Side-chain changes at a nanobody interface with the toxin RelE

The target is the addiction module toxin RelE from the Microgenomates group, with the sequence: MLKIKRKGTFNTQYRNLTQESPESIGVIDSQVRLFAKNPKDTRVKNHLLKRKLKGKWAFSITDDIRIVYEWQAKNTVRFLRIGPHTTAYKDKGLQSKT

The starting binder is a nanobody with the sequence: QVQLVESGGGLVQAGGSLRLSCAASGFTFRIYVMAWFRRAPGKEREFVAAISSSGRRTFYTDSVKGRFTISRDHAKNTVSLQMNSLRPEDTAVYYCAAATFSASESTLFNPSYWGQGTRVTVSA

The site comprises a helical surface of RelE, between Phe10 and Lys37, and neighbouring strand residues Lys3 to Arg6 and Phe79. All structures and binding outcomes are computed predictions, not measurements. Numbering is sequential along each chain, and the nanobody's binding loops are called CDR1, CDR2 and CDR3. Each variant is built on and compared with the reference, the best design so far. The first reference is the starting nanobody, which cannot be placed reliably on the target.

For Ser104 to Glu in CDR3, predicted binding is much higher. The nanobody now takes a defined pose, although Glu104 makes no stable target contact. Attraction to the target's basic strand may contribute, but direct contacts do not explain the gain. This variant becomes the reference.

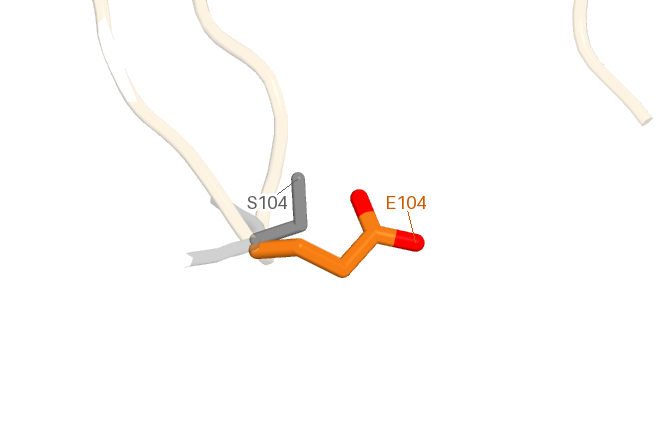
Ser104 to Glu, with the old side chain gray and the new one orange; target residues, blue in the close-ups, are too distant to appear here. In every panel, a dashed line is a polar contact in that particular model; the text counts only contacts that most of the models share.

The Ser106 to Phe variant, also in CDR3, is predicted to lower affinity sharply. Ser106 forms a backbone-to-backbone hydrogen bond with target Ile4, whereas Phe106 only grazes that residue. The pose shifts and binder Leu108 leaves target Tyr14, suggesting that the ring is too bulky for this arrangement.

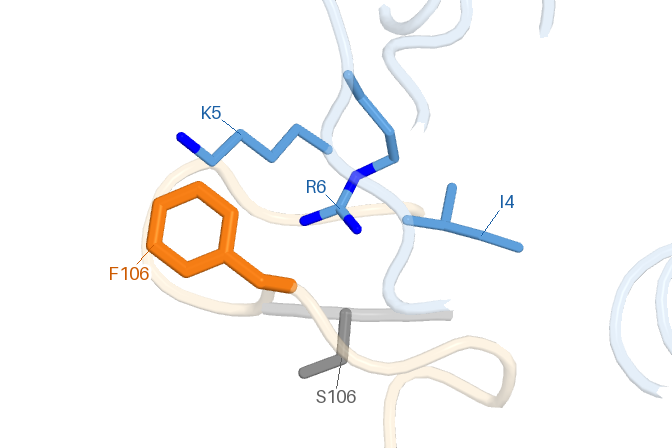
Ser106 to Phe beside target Ile4, Lys5 and Arg6.

In the model, the CDR3 variant Thr100 to Ile seems to bind far less strongly than the reference. Both side chains merely brush target Tyr14, so the added hydrophobic bulk gains no packing. Elsewhere, binder Glu44 loses its salt bridge to target Lys37, and binder Leu108 loses its packing on Tyr14, which suggests an indirect effect.

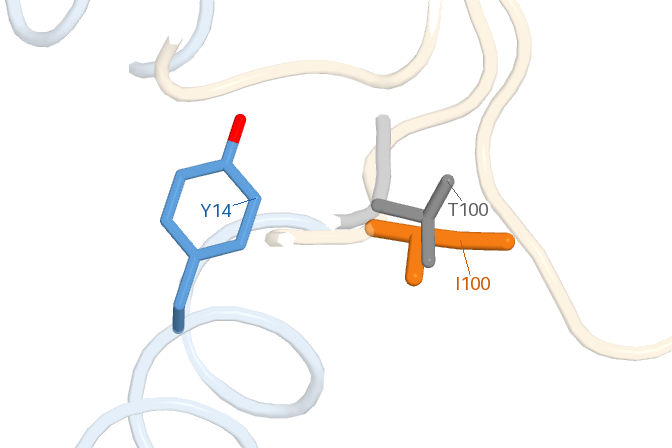
Thr100 to Ile beside target Tyr14.

Phe59 to Met in CDR2 is evaluated next, and the result is a much looser predicted binder. Phe59 rests against target Pro22 and Glu23, while the methionine variant has no reliable pose. Aromatic rings stack well on proline, and a flexible chain probably cannot replace that flat surface.

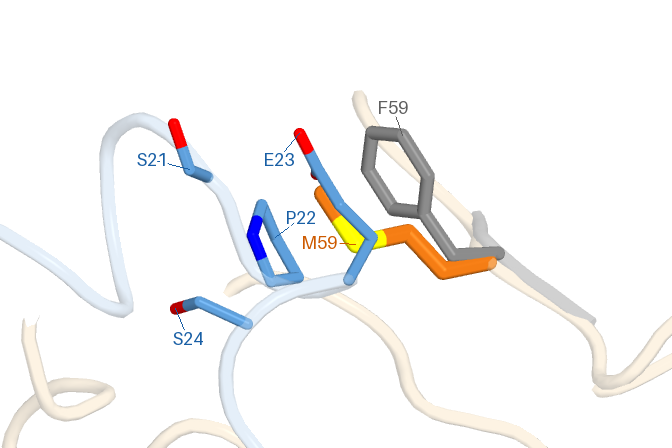
Phe59 to Met, laid onto the earlier pose, with target Ser21, Pro22, Glu23 and Ser24.

For the CDR3 changes Ala99 to Val, Thr100 to Asp and Glu105 to Asp, computed binding is higher. Ala99 packs only against target Ile25, whereas Val99 also reaches Tyr14 and Thr18. Asp100 remains in marginal contact with Tyr14, and Asp105 gives up a backbone hydrogen bond to target Arg6. Binder Phe109 gains packing on target Arg6, Phe10 and Ile28, while binder Val33 loses its packing on Thr18. Fuller coverage of the helical surface by valine is plausible as a cause, but no change is isolated. All three are carried forward.

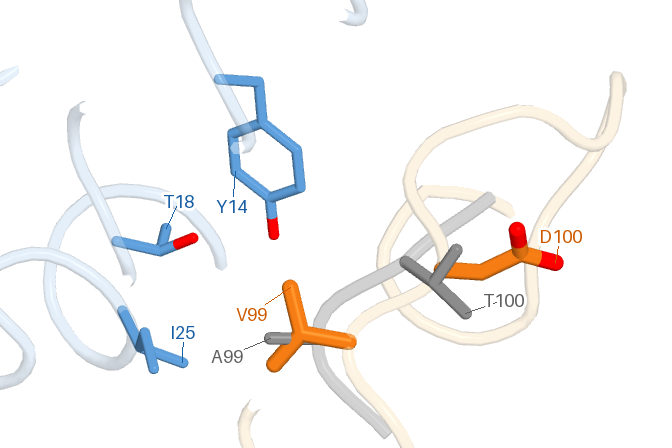
Ala99 to Val and Thr100 to Asp with target Tyr14, Thr18 and Ile25.

The Glu104 to Gln variant is predicted to preserve affinity. Glu104 now lies at the fringe of target Lys5 and Arg6, and Gln104 has no lasting contact. The negative charge thus appears dispensable in this background, which cautions against reading the earlier gain as purely electrostatic. The reference keeps Glu104.

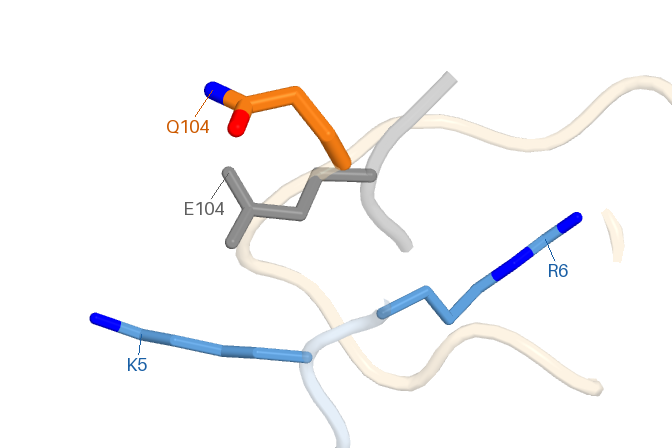
Glu104 to Gln near target Lys5 and Arg6.

With Ile31 to Arg and Val33 to Ala in CDR1, the modelled nanobody seems to bind less strongly than the reference. Position 31 keeps its backbone hydrogen bond to target Gln19, but Ala33 lacks valine's packing on that residue. Binder Ser53 also loses its hydrogen bonds to Gln19, and binder Phe109 leaves target Ile28. A weakened hold on Gln19 may account for the loss, though either change could be responsible.

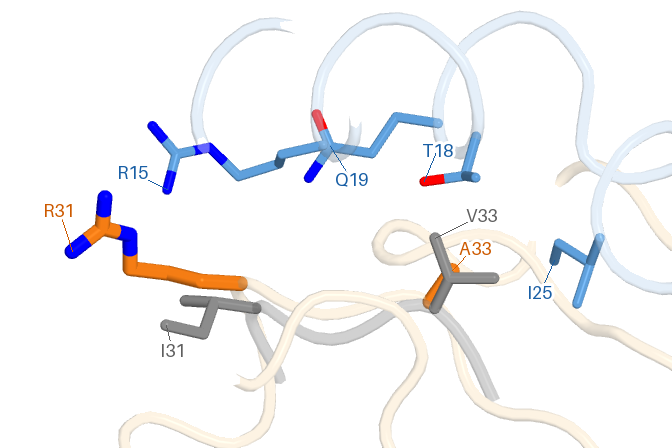
Ile31 to Arg and Val33 to Ala with target Arg15, Thr18, Gln19 and Ile25.

The next variant pairs Phe101 to Trp with Ala103 to Trp in CDR3, and is expected to be a looser binder. Phe101 has no stable contact, whereas Trp101 packs against target Arg6, Phe10, Tyr14 and Phe79. Both tryptophans form backbone hydrogen bonds to Arg6, which Ala103 only skims. However, binder Phe109 trades Arg6, Phe10 and Phe79 for target Asp29. Trp101 apparently competes for a patch that Phe109 already fills well.

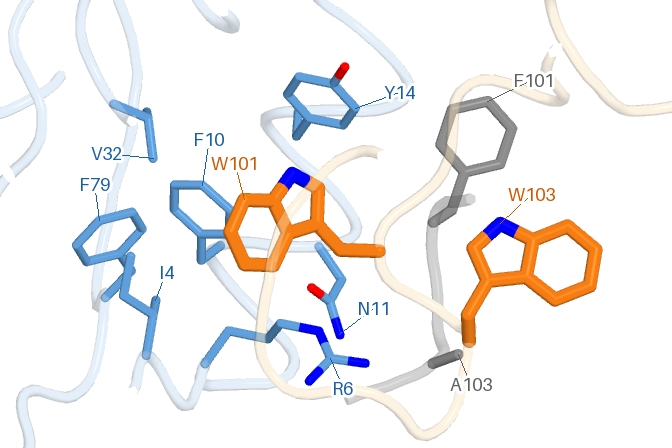
Phe101 to Trp and Ala103 to Trp with target residues including Arg6, Phe10, Tyr14 and Phe79.

For Val33 to Ser in CDR1, predicted binding is about steady. Packing on target Gln19 dwindles to a light touch at little apparent cost. The loss in the earlier CDR1 pair therefore probably involves more than the missing valine contact. Val33 stays in the reference.

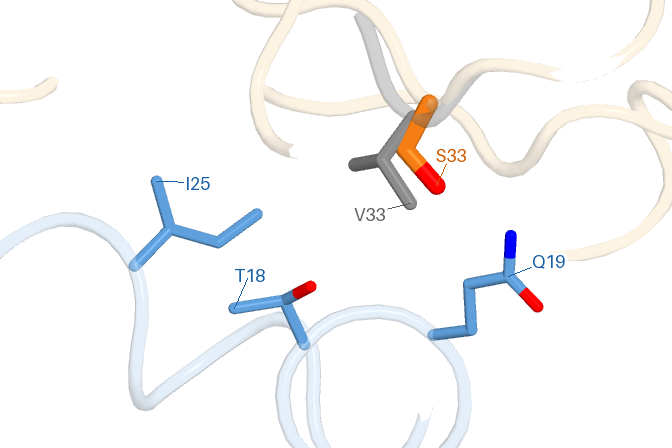
Val33 to Ser with target Thr18, Gln19 and Ile25.

The CDR3 variant combining Phe101 to Ser and Phe109 to Met is computed to lower affinity. Ser101 adds a hydrogen bond to target Arg6 from a previously unengaged position. Phe109, however, covers target Arg6, Phe10, Tyr14, Ile28, Val32 and Phe79, while Met109 scarcely reaches Asp29. Vacating this largely hydrophobic patch is the likelier cause, although the changes are not separated.

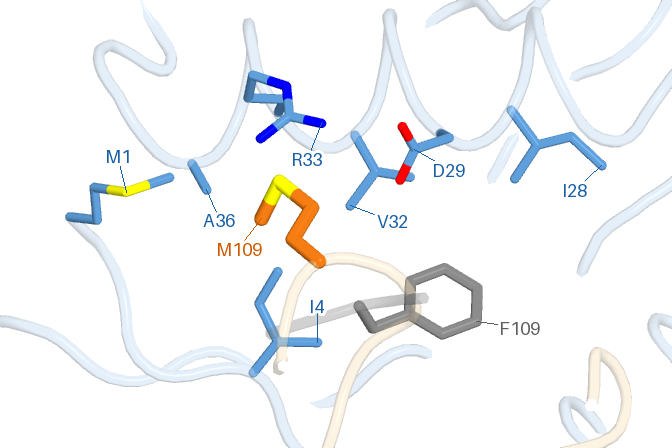
Phe109 to Met with target residues including Ile4, Ile28, Asp29 and Val32.

The CDR2 variant Ser53 to Gln seems, by prediction, to bind far less strongly than the reference. Ser53 is hydrogen-bonded to target Gln19 through both backbone and side chain, and with glutamine no dependable pose emerges. Glutamine is also polar, but is probably too long for such a close approach.

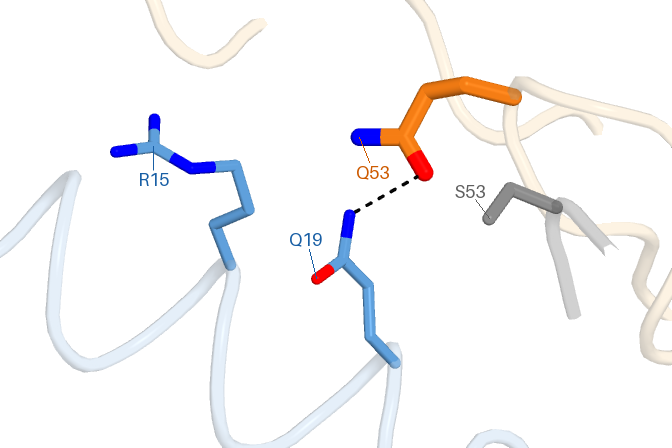
Ser53 to Gln with target Arg15 and Gln19.

Val33 to Trp, Phe59 to Met and Val99 to Ile, one in each loop, are evaluated together and give a much looser predicted binder. In the reference, Val33 meets target Gln19, Phe59 meets Pro22 and Glu23, and Val99 meets Tyr14, Thr18 and Ile25. The variant cannot be placed with confidence. Because Met59 alone has that effect in an earlier background, little can be inferred about the other changes.

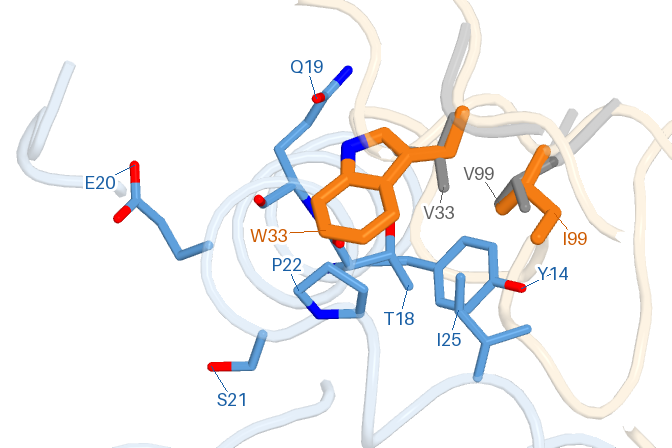
Val33 to Trp and Val99 to Ile, laid onto the earlier pose, with target residues including Tyr14, Thr18, Gln19 and Ile25.

For Arg57 to Lys in CDR2 with Phe101 to Ile in CDR3, modelled binding is much lower. Arg57 lies against target Glu20 and Pro22. Lys57 keeps the Pro22 contact, forms a salt bridge with Glu20 and hydrogen-bonds to its backbone. Neither residue at 101 engages the target steadily, and binder Phe109 loses its contact with target Ile28. These contacts do not explain so large a drop.

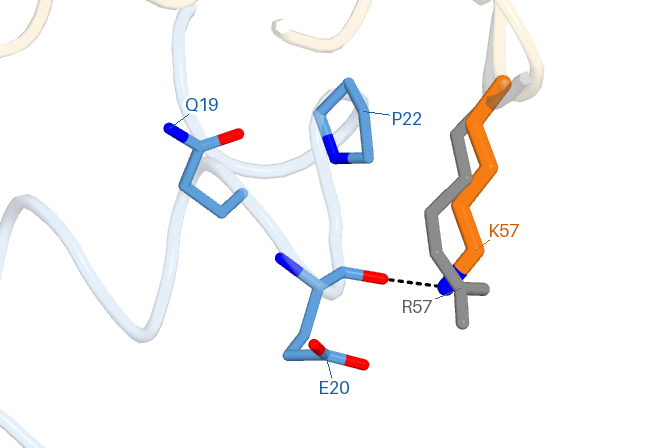
Arg57 to Lys with target Gln19, Glu20 and Pro22.

The CDR3 variant with Val99 to Phe and Pro111 to Tyr is predicted to lower affinity greatly. Phe99 retains target Tyr14 but exchanges Thr18 and Ile25 for Asn11. Pro111 packs against target Met1, whereas Tyr111 only grazes Arg6 and Tyr14. The pose moves, bringing binder Val33 onto Thr18 and binder Phe101 onto Asn11, but taking binder Phe109 off target Arg6, Phe10 and Tyr14. One or both new rings probably crowd the interface.

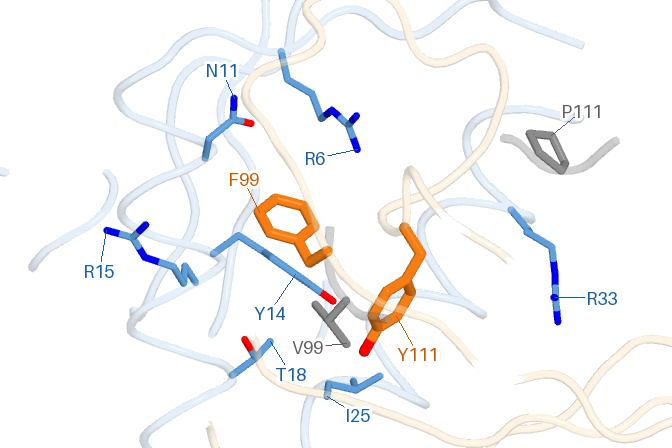
Val99 to Phe and Pro111 to Tyr with target residues including Arg6, Asn11, Tyr14, Thr18 and Ile25.

With Ser106 to Asn and Thr107 to Asp in CDR3, the modelled nanobody seems to bind more strongly than the reference. Neither original residue has a stable contact. Asn106 lightly touches target Arg6, and Asp107 forms a backbone-to-backbone hydrogen bond with it. Binder Leu108 gains packing on target Lys3 and a backbone hydrogen bond to Arg6, while binder Phe109 leaves target Ile28 and pairs its backbone with that of Ile4. The loop appears to align with the target strand as in a β-sheet, perhaps helped by an acidic residue near basic ones. Both changes enter the reference, with their separate contributions unresolved.

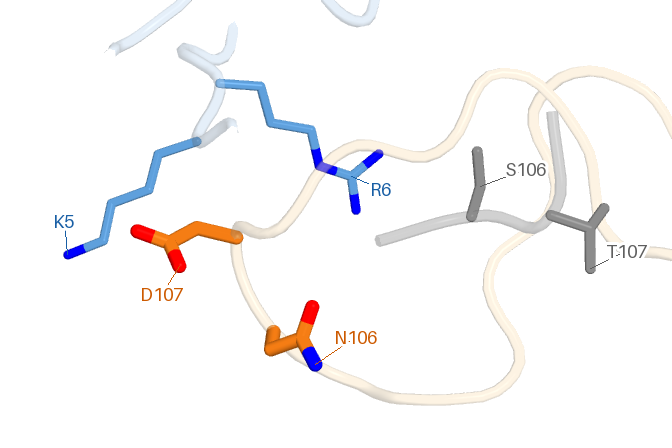
Ser106 to Asn and Thr107 to Asp, with the old binder laid onto the new pose, beside target Lys5 and Arg6.

Val99 to Ala and Asp107 to Ala are evaluated next, and the resulting binder is computed to be much looser. Ala99 hardly reaches target Tyr14, Thr18 and Ile25, all of which valine packs against. Ala107 loses the backbone bond to target Arg6, and the newly gained strand contacts of binder Leu108 and Phe109 disappear. Both parts of the site are affected, so the loss cannot be assigned to one change.

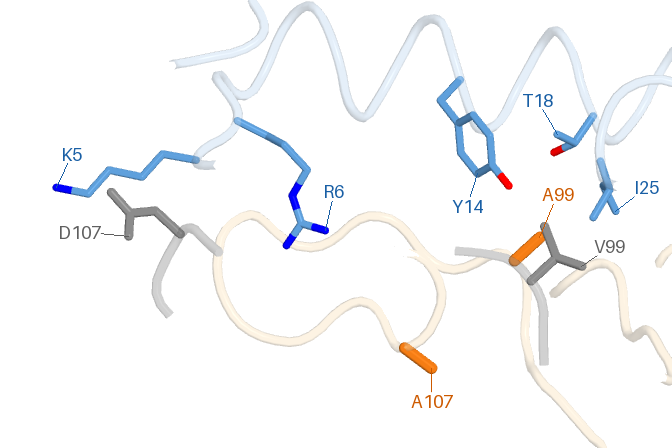
Val99 to Ala and Asp107 to Ala with target Lys5, Arg6, Tyr14, Thr18 and Ile25.

For Ala50 to Val in CDR2, with Val99 to Ile and Asp100 to Arg in CDR3, predicted binding is much lower. No reliable pose remains. In the reference, Ala50 brushes target Pro22 and Ile25, Val99 sits against Tyr14, Thr18 and Ile25, and Asp100 now packs on target Tyr14 and Arg15, with a salt bridge to the latter. Arginine at 100 would probably repel Arg15, and the larger residues at 50 and 99 may add crowding.

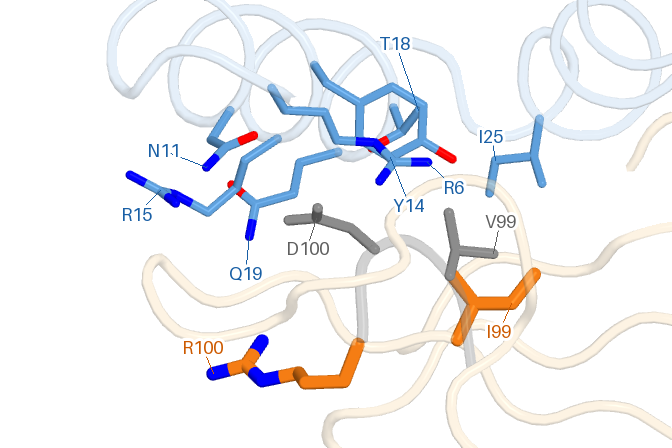
Val99 to Ile and Asp100 to Arg with target residues including Tyr14, Arg15, Thr18 and Ile25.

The variant with Ile31 to Leu in CDR1, plus Asp100 to Leu and Asp107 to Ser in CDR3, is expected to lower affinity sharply. Leu31 preserves the backbone hydrogen bond to target Gln19. Leu100 loses the salt bridge to target Arg15 and only skims Tyr14. Ser107 barely meets target Arg6, and binder Leu108 and Phe109 again lose the strand contacts they had gained. Since threonine, alanine and serine at 107 all accompany an unpaired backbone, aspartate may help position the loop, although it is never changed alone.

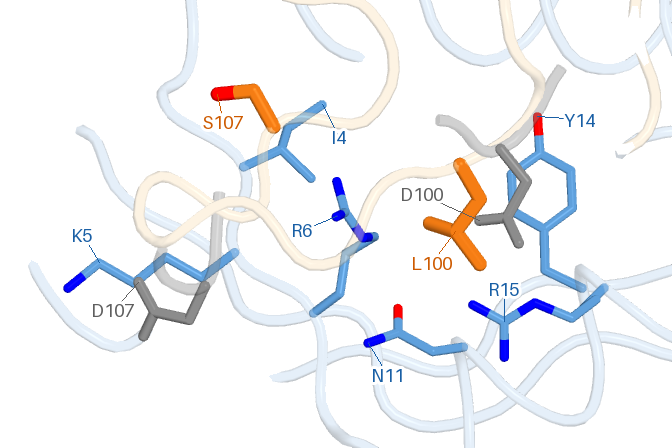
Asp100 to Leu and Asp107 to Ser with target residues including Ile4, Arg6, Tyr14 and Arg15.

The best design overall carries Ala99 to Val, Thr100 to Asp, Ser104 to Glu, Glu105 to Asp, Ser106 to Asn and Thr107 to Asp, all in CDR3. It has a confidently modelled interface and is predicted to bind far better than the start. Its sequence is: QVQLVESGGGLVQAGGSLRLSCAASGFTFRIYVMAWFRRAPGKEREFVAAISSSGRRTFYTDSVKGRFTISRDHAKNTVSLQMNSLRPEDTAVYYCAAVDFSAEDNDLFNPSYWGQGTRVTVSA

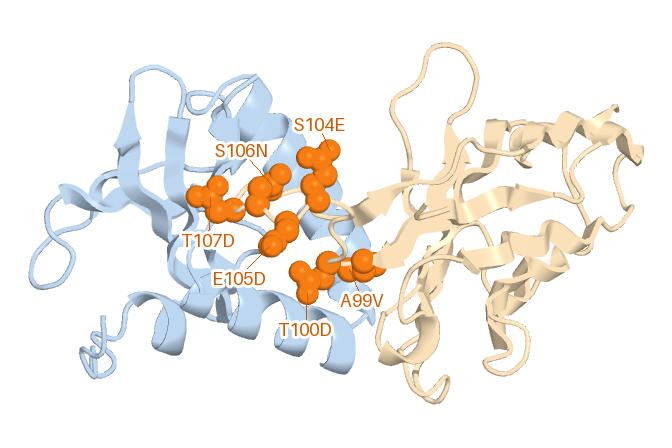
The final complex, with the target pale blue, the binder pale orange and side chains that differ from the start as orange spheres.

The predictions favor a binder that covers RelE's helical surface while pairing with its strand. In CDR3, they favor valine at 99 against target Tyr14, Thr18 and Ile25, aspartate at 100 opposite target Arg15, and phenylalanine at 109 on the patch formed by target Ile4, Arg6, Phe10, Tyr14 and Phe79. Binder Asp107, Leu108 and Phe109 make the backbone bonds to the strand, and Pro111 contacts target Tyr14 and Val32. Most of these preferences rest on combined changes.

Single changes support a small polar serine at 53 for target Gln19 and an aromatic ring at 59 for target Pro22 and Glu23. Binder Ile31 and Arg57 add contacts nearby. The framework, which is not varied, supplies Phe37 and Phe47 around target Ile25, and salt bridges from Glu44 to target Arg33 and Lys37 and from Arg45 to target Asp29.

The predictions tolerate serine at 33 and glutamine at 104. They disfavor a longer side chain at 53, methionine at 59, isoleucine at 100 and a bulky ring at 106, as well as combinations that resize Val99, remove the aspartates at 100 or 107, or displace Phe109 from its patch.